Mutating a minibinder against a DUF1905 domain

The target, a DUF1905 domain-containing protein from candidate division NC10: MNMDKPPSLEGTITTVKGKGATMTMHFISGAFHPGLNTTVRRGLEWFQKGLLPGDTLTLCVCPRRDDHTPIGEAKVAFVMAARIETIPNELMAYEHEPSCRTKEGLLDAMRKVLGDVRPDEVVTVIGFERE

The starting 70-residue minibinder: MRVWRARADGYRLELARKSPDVFVLAVYFPDGSSAKVIFMDLPPELVRELVRAIARRLGLDDLEWVEEER

Computed backbone of the complex, before any changes:
Amino acid sequence: MNMDKPPSLEGTITTVKGKGATMTMHFISGAFHPGLNTTVRRGLEWFQKGLLPGDTLTLCVCPRRDDHTPIGEAKVAFVMAARIETIPNELMAYEHEPSCRTKEGLLDAMRKVLGDVRPDEVVTVIGFERE
Amino acid sequence: MRVWRARADGYRLELARKSPDVFVLAVYFPDGSSAKVIFMDLPPELVRELVRAIARRLGLDDLEWVEEER
Repeated sequence: MNMDKPPSLEGTITTVKGKGATMTMHFISGAFHPGLNTTVRRGLEWFQKGLLPGDTLTLCVCPRRDDHTPIGEAKVAFVMAARIETIPNELMAYEHEPSCRTKEGLLDAMRKVLGDVRPDEVVTVIGFERE
Repeated sequence: MRVWRARADGYRLELARKSPDVFVLAVYFPDGSSAKVIFMDLPPELVRELVRAIARRLGLDDLEWVEEER
């Protein structure tokens, strides 16, 4: 595989140097493990934002569209892009939502919120550690 | 194992194809710390796009990648 030089985008993107950005992540419910949690997000938006291990997440619980409550911070422990069906089963145990601790439960939960979700869809798996 | 490396502004980036289906990007920051990002069962073209997005977040444009076999 040969990786071509990308075109220059200087002046197009605000540069952030060093490690550790802070980003806000929204959840429907606030039931989290102490320590490590995972969440699965459809698509690659979080990857395209450049989320990295060591970044900080502000956790925001949003049970309704107009109800947003910051509940604390977490440190990103890992970021993975994968297809739903290929997520390592070991990571499913860390899903913060109990019904999502199997791939079948995750698919069911995603379908209730997003509609048609296929097992071969690309997702972003984000591990985050609460204080 | 195929590895692609780039350096700029005190960063080092190393993309390794650990297996036919797994890529791992290591980012070495100027302060000596590191981060790893995993790509599983994705087309190499998409992996390159995602690596480019990470580089852009770090302000690293126009990277020259050097391929090697390890």

The binder's fourth strand pairs with the target's strand at Val79 and Ala81, while its helix covers the target's Leu44, Phe47 and Leu52. Around the edges lie the target's charged Lys19, Asp55 and Arg83. All structures and binding effects here are model predictions, and experiments might disagree.

Each candidate mutates the template, meaning the best binder so far, and is compared with it. The template stays unless a candidate beats it.

The first candidate is M40L+A53S. Met40 rests on the target's Met80, Ala82 and Pro88, and Ala53 on its Gln48. Our model suggests that the pair does not affect recognition. Leu40 keeps the backbone hydrogen bond to the target's Ala81 and trades Met80 for Thr86, apparently an even exchange, while Ser53 only grazes Gln48.

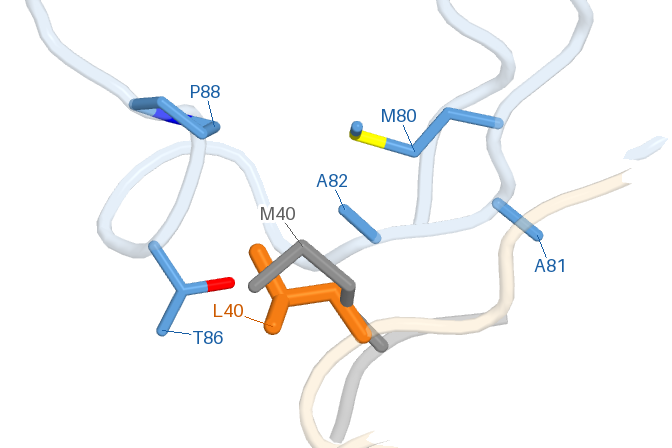
M40L beside target Met80, Ala82, Thr86 and Pro88, with the old side chain gray, the new one orange and the target blue. Each close-up shows one of several predicted models, with close polar atoms joined by dashes; the text goes by what most predictions agree on, which may be fewer bonds.

In L42A+L63N, Leu42 lies against the target's Ala81 and Val122, while Leu63 has no lasting contact. Predicted binding is sharply reduced, and no reliable pose emerges. Alanine may leave a hydrophobic gap, though Asn63 could also unsettle the binder's fold.

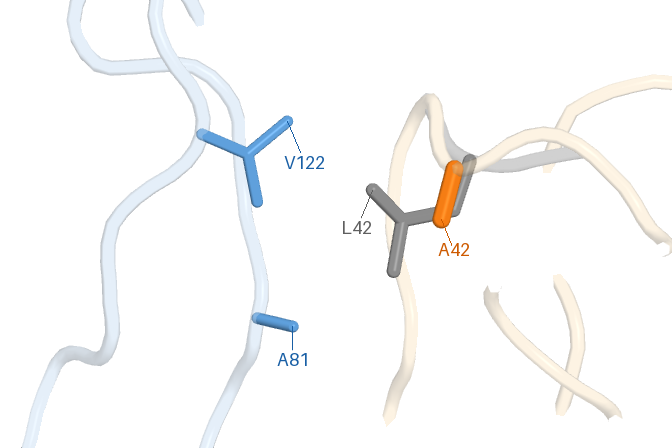
L42A with target Ala81 and Val122.

L50V shortens a helix residue that touches the target's Leu44 and Phe47. Modelling places it below the template. Val50 reaches only Phe47, and the binder's Phe39 and Ile54 both lose that ring. This wider loosening around Phe47 may be the cost.

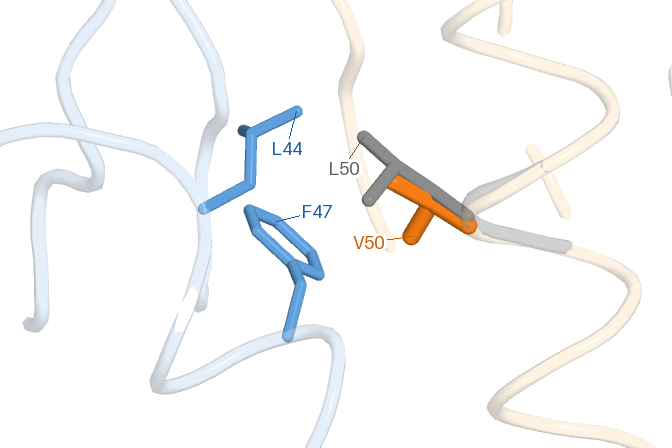
L50V with target Leu44 and Phe47.

Next comes D31W+R57V. Asp31 brushes the target's Lys19. Arg57 lies along its Gly50 and Leu52, hydrogen-bonds to the Gly50 backbone and forms a salt bridge with Asp55. The binder is predicted to end up binding far worse, with no dependable pose. Valine cannot supply arginine's polar bonds and tryptophan removes a charge near Lys19, so either could be responsible.

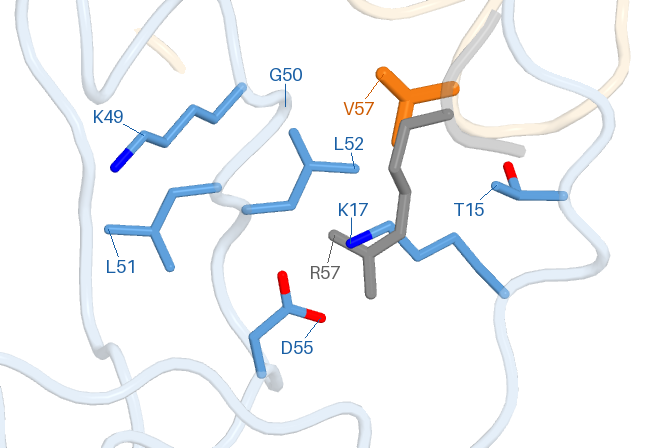
R57V with target Gly50, Leu52 and Asp55.

V37F enlarges a strand residue that meets the target's Phe47. It would seem to leave predicted affinity much lower, and the model cannot place the binder with confidence. An aromatic ring probably does not fit where the valine sits.

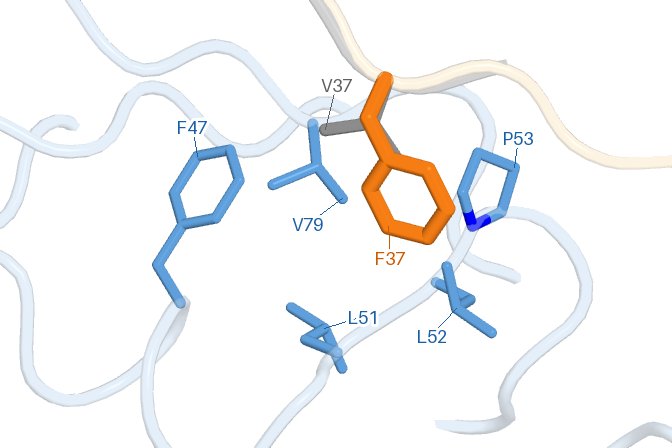
V37F with target Phe47, Leu52, Pro53 and Val79.

M40F+D61Y+E67Y changes the methionine on the target's Met80, Ala82 and Pro88, plus two acidic residues outside the interface. In simulations, this variant is predicted to bind less favorably than the template. Phe40 gains the target's Thr86 but loses Pro88, and neither tyrosine makes steady contact. A rigid ring may suit this patch less well, but the tyrosines could also matter.

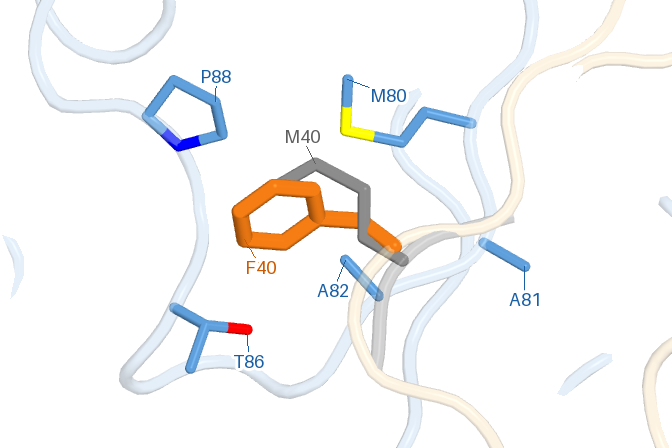
M40F with target Met80, Ala82, Thr86 and Pro88.

P43D+L58T alters two fringe residues: Pro43 skims the target's Arg83, and Leu58 its Gly18 and Leu52. Our model suggests that this hinders recognition. Neither replacement holds a contact, although the binder's Leu42 gains the target's Ala82. The original residues may help shape the binder's loop and helix.

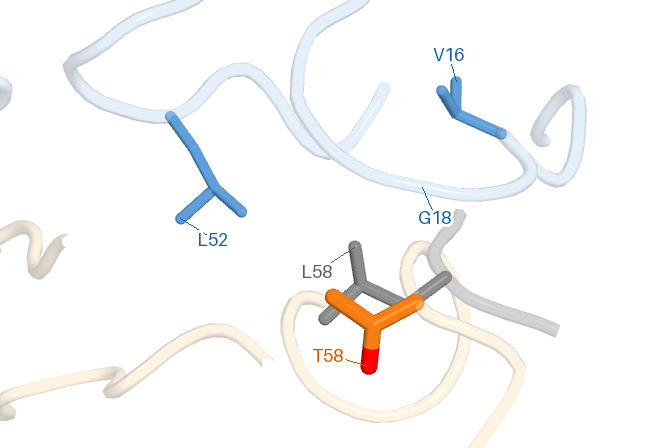
L58T with target Val16, Gly18 and Leu52.

In R7E+I38A+A53S, Arg7 has no steady partner, Ile38 pairs through its backbone with the target's Val79 and Ala81 while touching Met80, and Ala53 meets Gln48. Predicted binding is improved, tentatively, and this becomes the template. Ala38 gives up Met80 but keeps the strand pairing, Ser53 sits against Gln48, and Glu7 stays unengaged. The binder's Asp41 now also packs against the target's Arg83. No single mutation can be credited, but position 38 seems to matter mainly for its backbone.

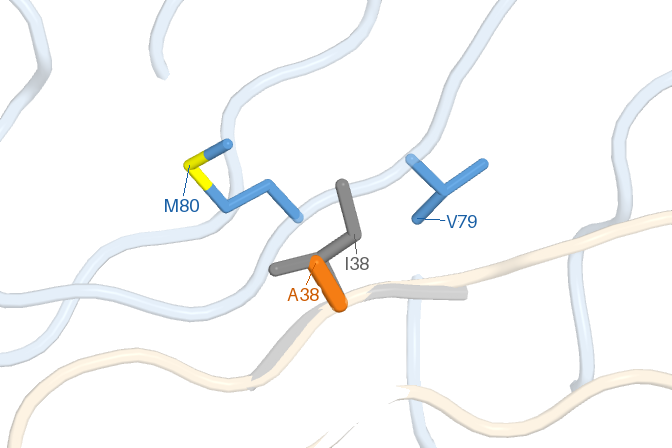
I38A with target Val79 and Met80.

D31A+V37I+L58A follows. In this template, Asp31 forms a salt bridge with the target's Lys19, Val37 touches its Phe47 and Pro53, and Leu58 grazes its Val16, Lys17 and Leu52. Modelling puts the candidate far below the template, without a trustworthy pose. Crowding at 37 would echo V37F, but the missing charge or the shortened Leu58 could equally be at fault.

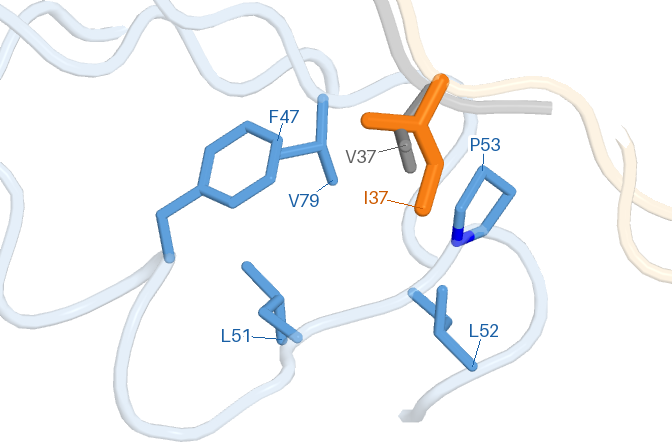
V37I with target Phe47, Pro53 and Val79.

S34T+A38L+M40L changes three residues in the pairing strand. Ser34 has no steady contact, Ala38 offers only backbone bonds, and Met40 covers the target's Met80, Ala82 and Pro88. The binder is expected to bind about as well as before. Leu40 matches methionine's contacts and Leu38 regains Met80, while Thr34 stays free and the binder's Asp41 stops packing on Arg83. Extra bulk at 38 seems to buy little.

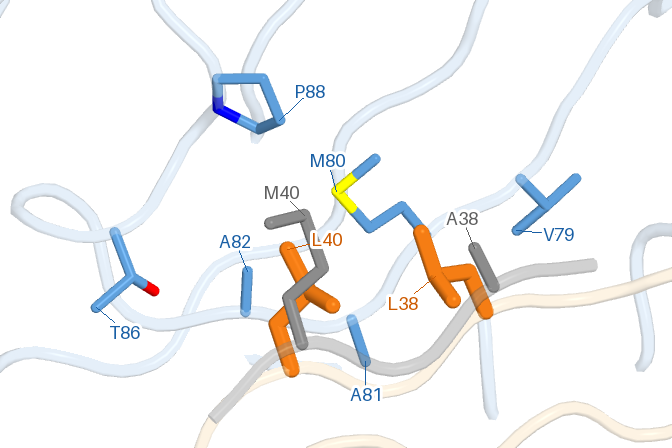
M40L and A38L with target Val79, Met80, Ala82 and Pro88.

S34V+M40L revisits the unengaged Ser34 and the same methionine. It would seem to leave predicted affinity higher, and both mutations enter the template. Leu40 keeps methionine's partners, Val34 gains none, and the binder's Asp41 again loses its packing on Arg83, so contacts do not explain the gain. Valine's preference for strands might steady the binder, though S34V is not tested alone.

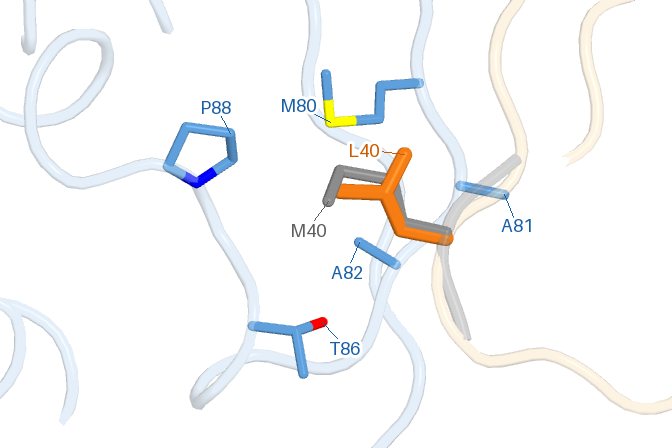
M40L with target Met80, Ala81, Ala82 and Pro88.

In A35M+L40F+L42N, Ala35 touches the target's Pro53, Leu40 its Met80, Ala82 and Pro88, and Leu42 its Ala81 and Val122. In simulations, the variant is predicted to bind far less favorably and finds no convincing pose. Added bulk at 35 or 40 may clash, and a polar asparagine seems ill suited to Leu42's hydrophobic surroundings.

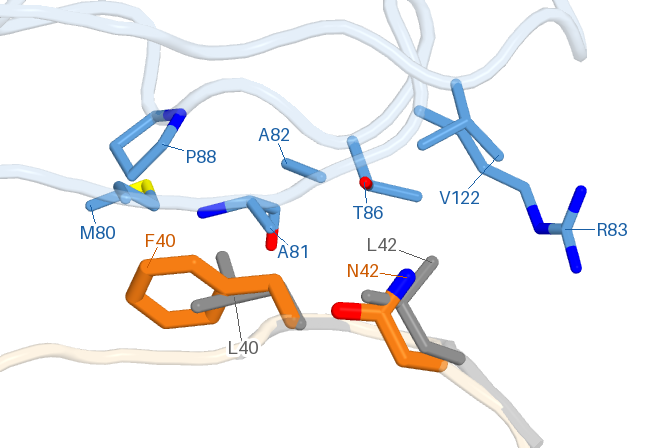
L40F and L42N with target Met80, Ala81, Pro88 and Val122.

A38P+L40S changes both residues whose backbones bond to the target's Val79–Ala81 strand. Our model suggests that this severely hinders recognition, leaving the pose uncertain. Proline lacks the backbone NH used in strand pairing, and serine offers little hydrophobic surface to Met80 and Pro88. Both could contribute.

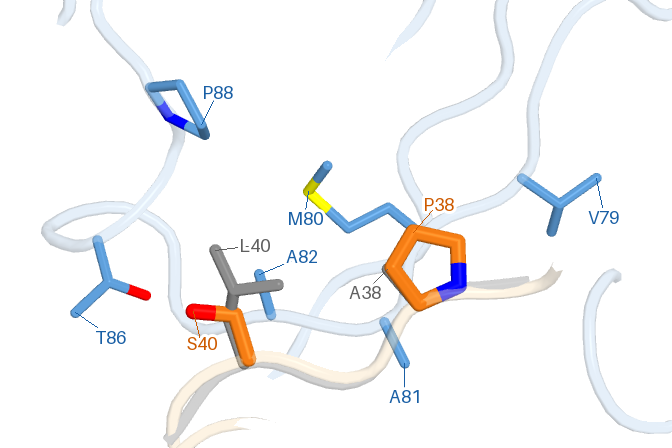
L40S and A38P with target Val79, Met80, Ala81 and Pro88.

In F29L+L50E+L58R, Phe29 lies on the target's Gly18 and Lys19, Leu50 on its Leu44 and Phe47, and Leu58 on its Gly18. Predicted binding is greatly reduced. The pose shifts, Leu29 loses contact, and Glu50 retains only Leu44. Arg58 reaches the target's Gly50 and Leu52, but the binder's Arg57 loses Leu52 and a hydrogen bond to Gly18, and its Asp31 loses the Lys19 salt bridge. A charge beside the hydrophobic patch is one plausible cause among several.

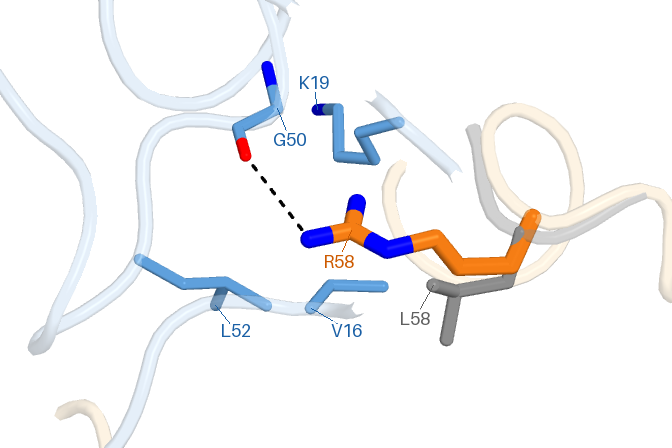
L58R with target Val16, Lys19, Gly50 and Leu52.

L50P puts proline in place of the helix leucine on the target's Leu44 and Phe47. Modelling places it above the template, which it replaces. Pro50 touches only Phe47, as Val50 did, but here the binder's Phe39 and Ile54 keep hold of that ring. The binder's Leu46 releases Leu44, its Leu42 trades Val122 for Ala82, and its Asp41 packs on Arg83 again while nearing the like-charged Glu85. Proline usually disturbs helices, but here it may reseat this one favorably.

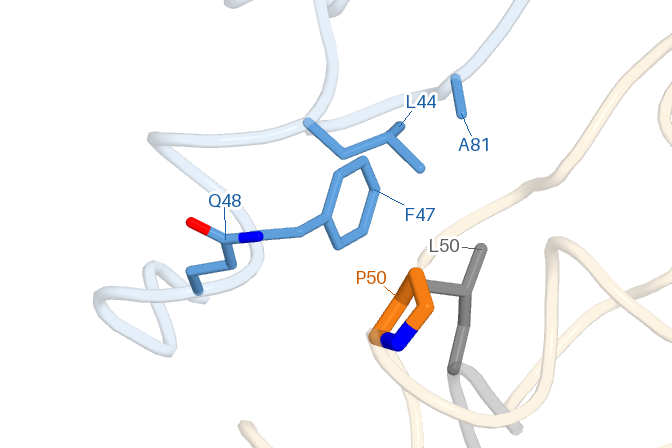
L50P with target Leu44, Phe47, Gln48 and Ala81.

A8K+R48A changes two residues with no steady target contact. The binder is predicted to bind about as well as before. Lys8 stays unengaged and Ala48 touches the target's Met1, a chain end probably too mobile to add much.

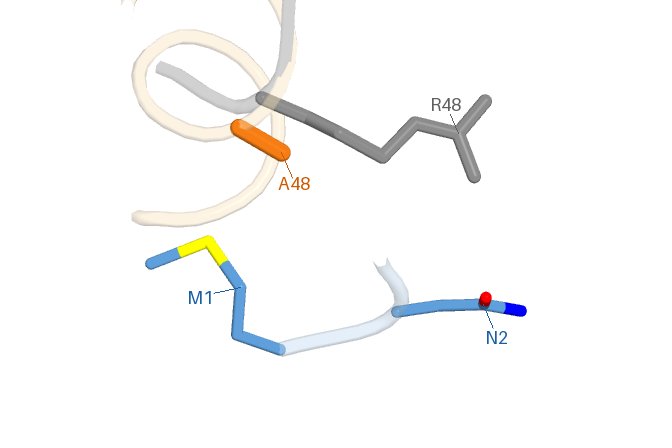
R48A with target Met1 and Asn2.

The best design carries R7E+S34V+I38A+M40L+L50P+A53S. It is predicted to bind far better than the start, with a confidently modelled interface.

Its sequence: MRVWRAEADGYRLELARKSPDVFVLAVYFPDGSVAKVAFLDLPPELVREPVRSIARRLGLDDLEWVEEER

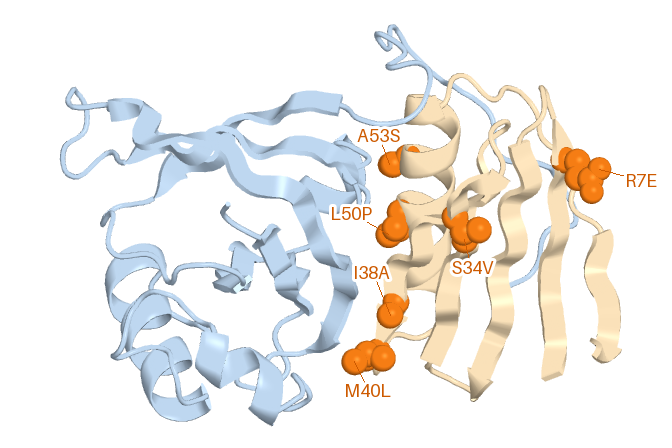
The final complex, with the target pale blue, the binder pale orange and the mutated side chains as orange spheres.

The predictions favor a binder that pairs with the target's Val79 and Ala81 through the backbone at positions 38 and 40. Alanine suffices at 38, while leucine or methionine at 40 covers the target's Met80, Ala82 and Pro88, with Leu42 alongside. They also favor close hydrophobic packing around the target's Phe47 from the binder's Val37, Phe39, Pro50 and Ile54. At the rim, the best design keeps Phe29 and Asp31 on the target's Lys19, Asp41 on its Arg83 and Arg57 on its Asp55.

The clearest things to avoid are phenylalanine at 37 and valine at 50. Proline at 38, serine or phenylalanine at 40, small or polar residues at 42, glutamate at 50, and loss of Asp31, Arg57 or Leu58 also look unfavorable, though each appears only alongside other mutations.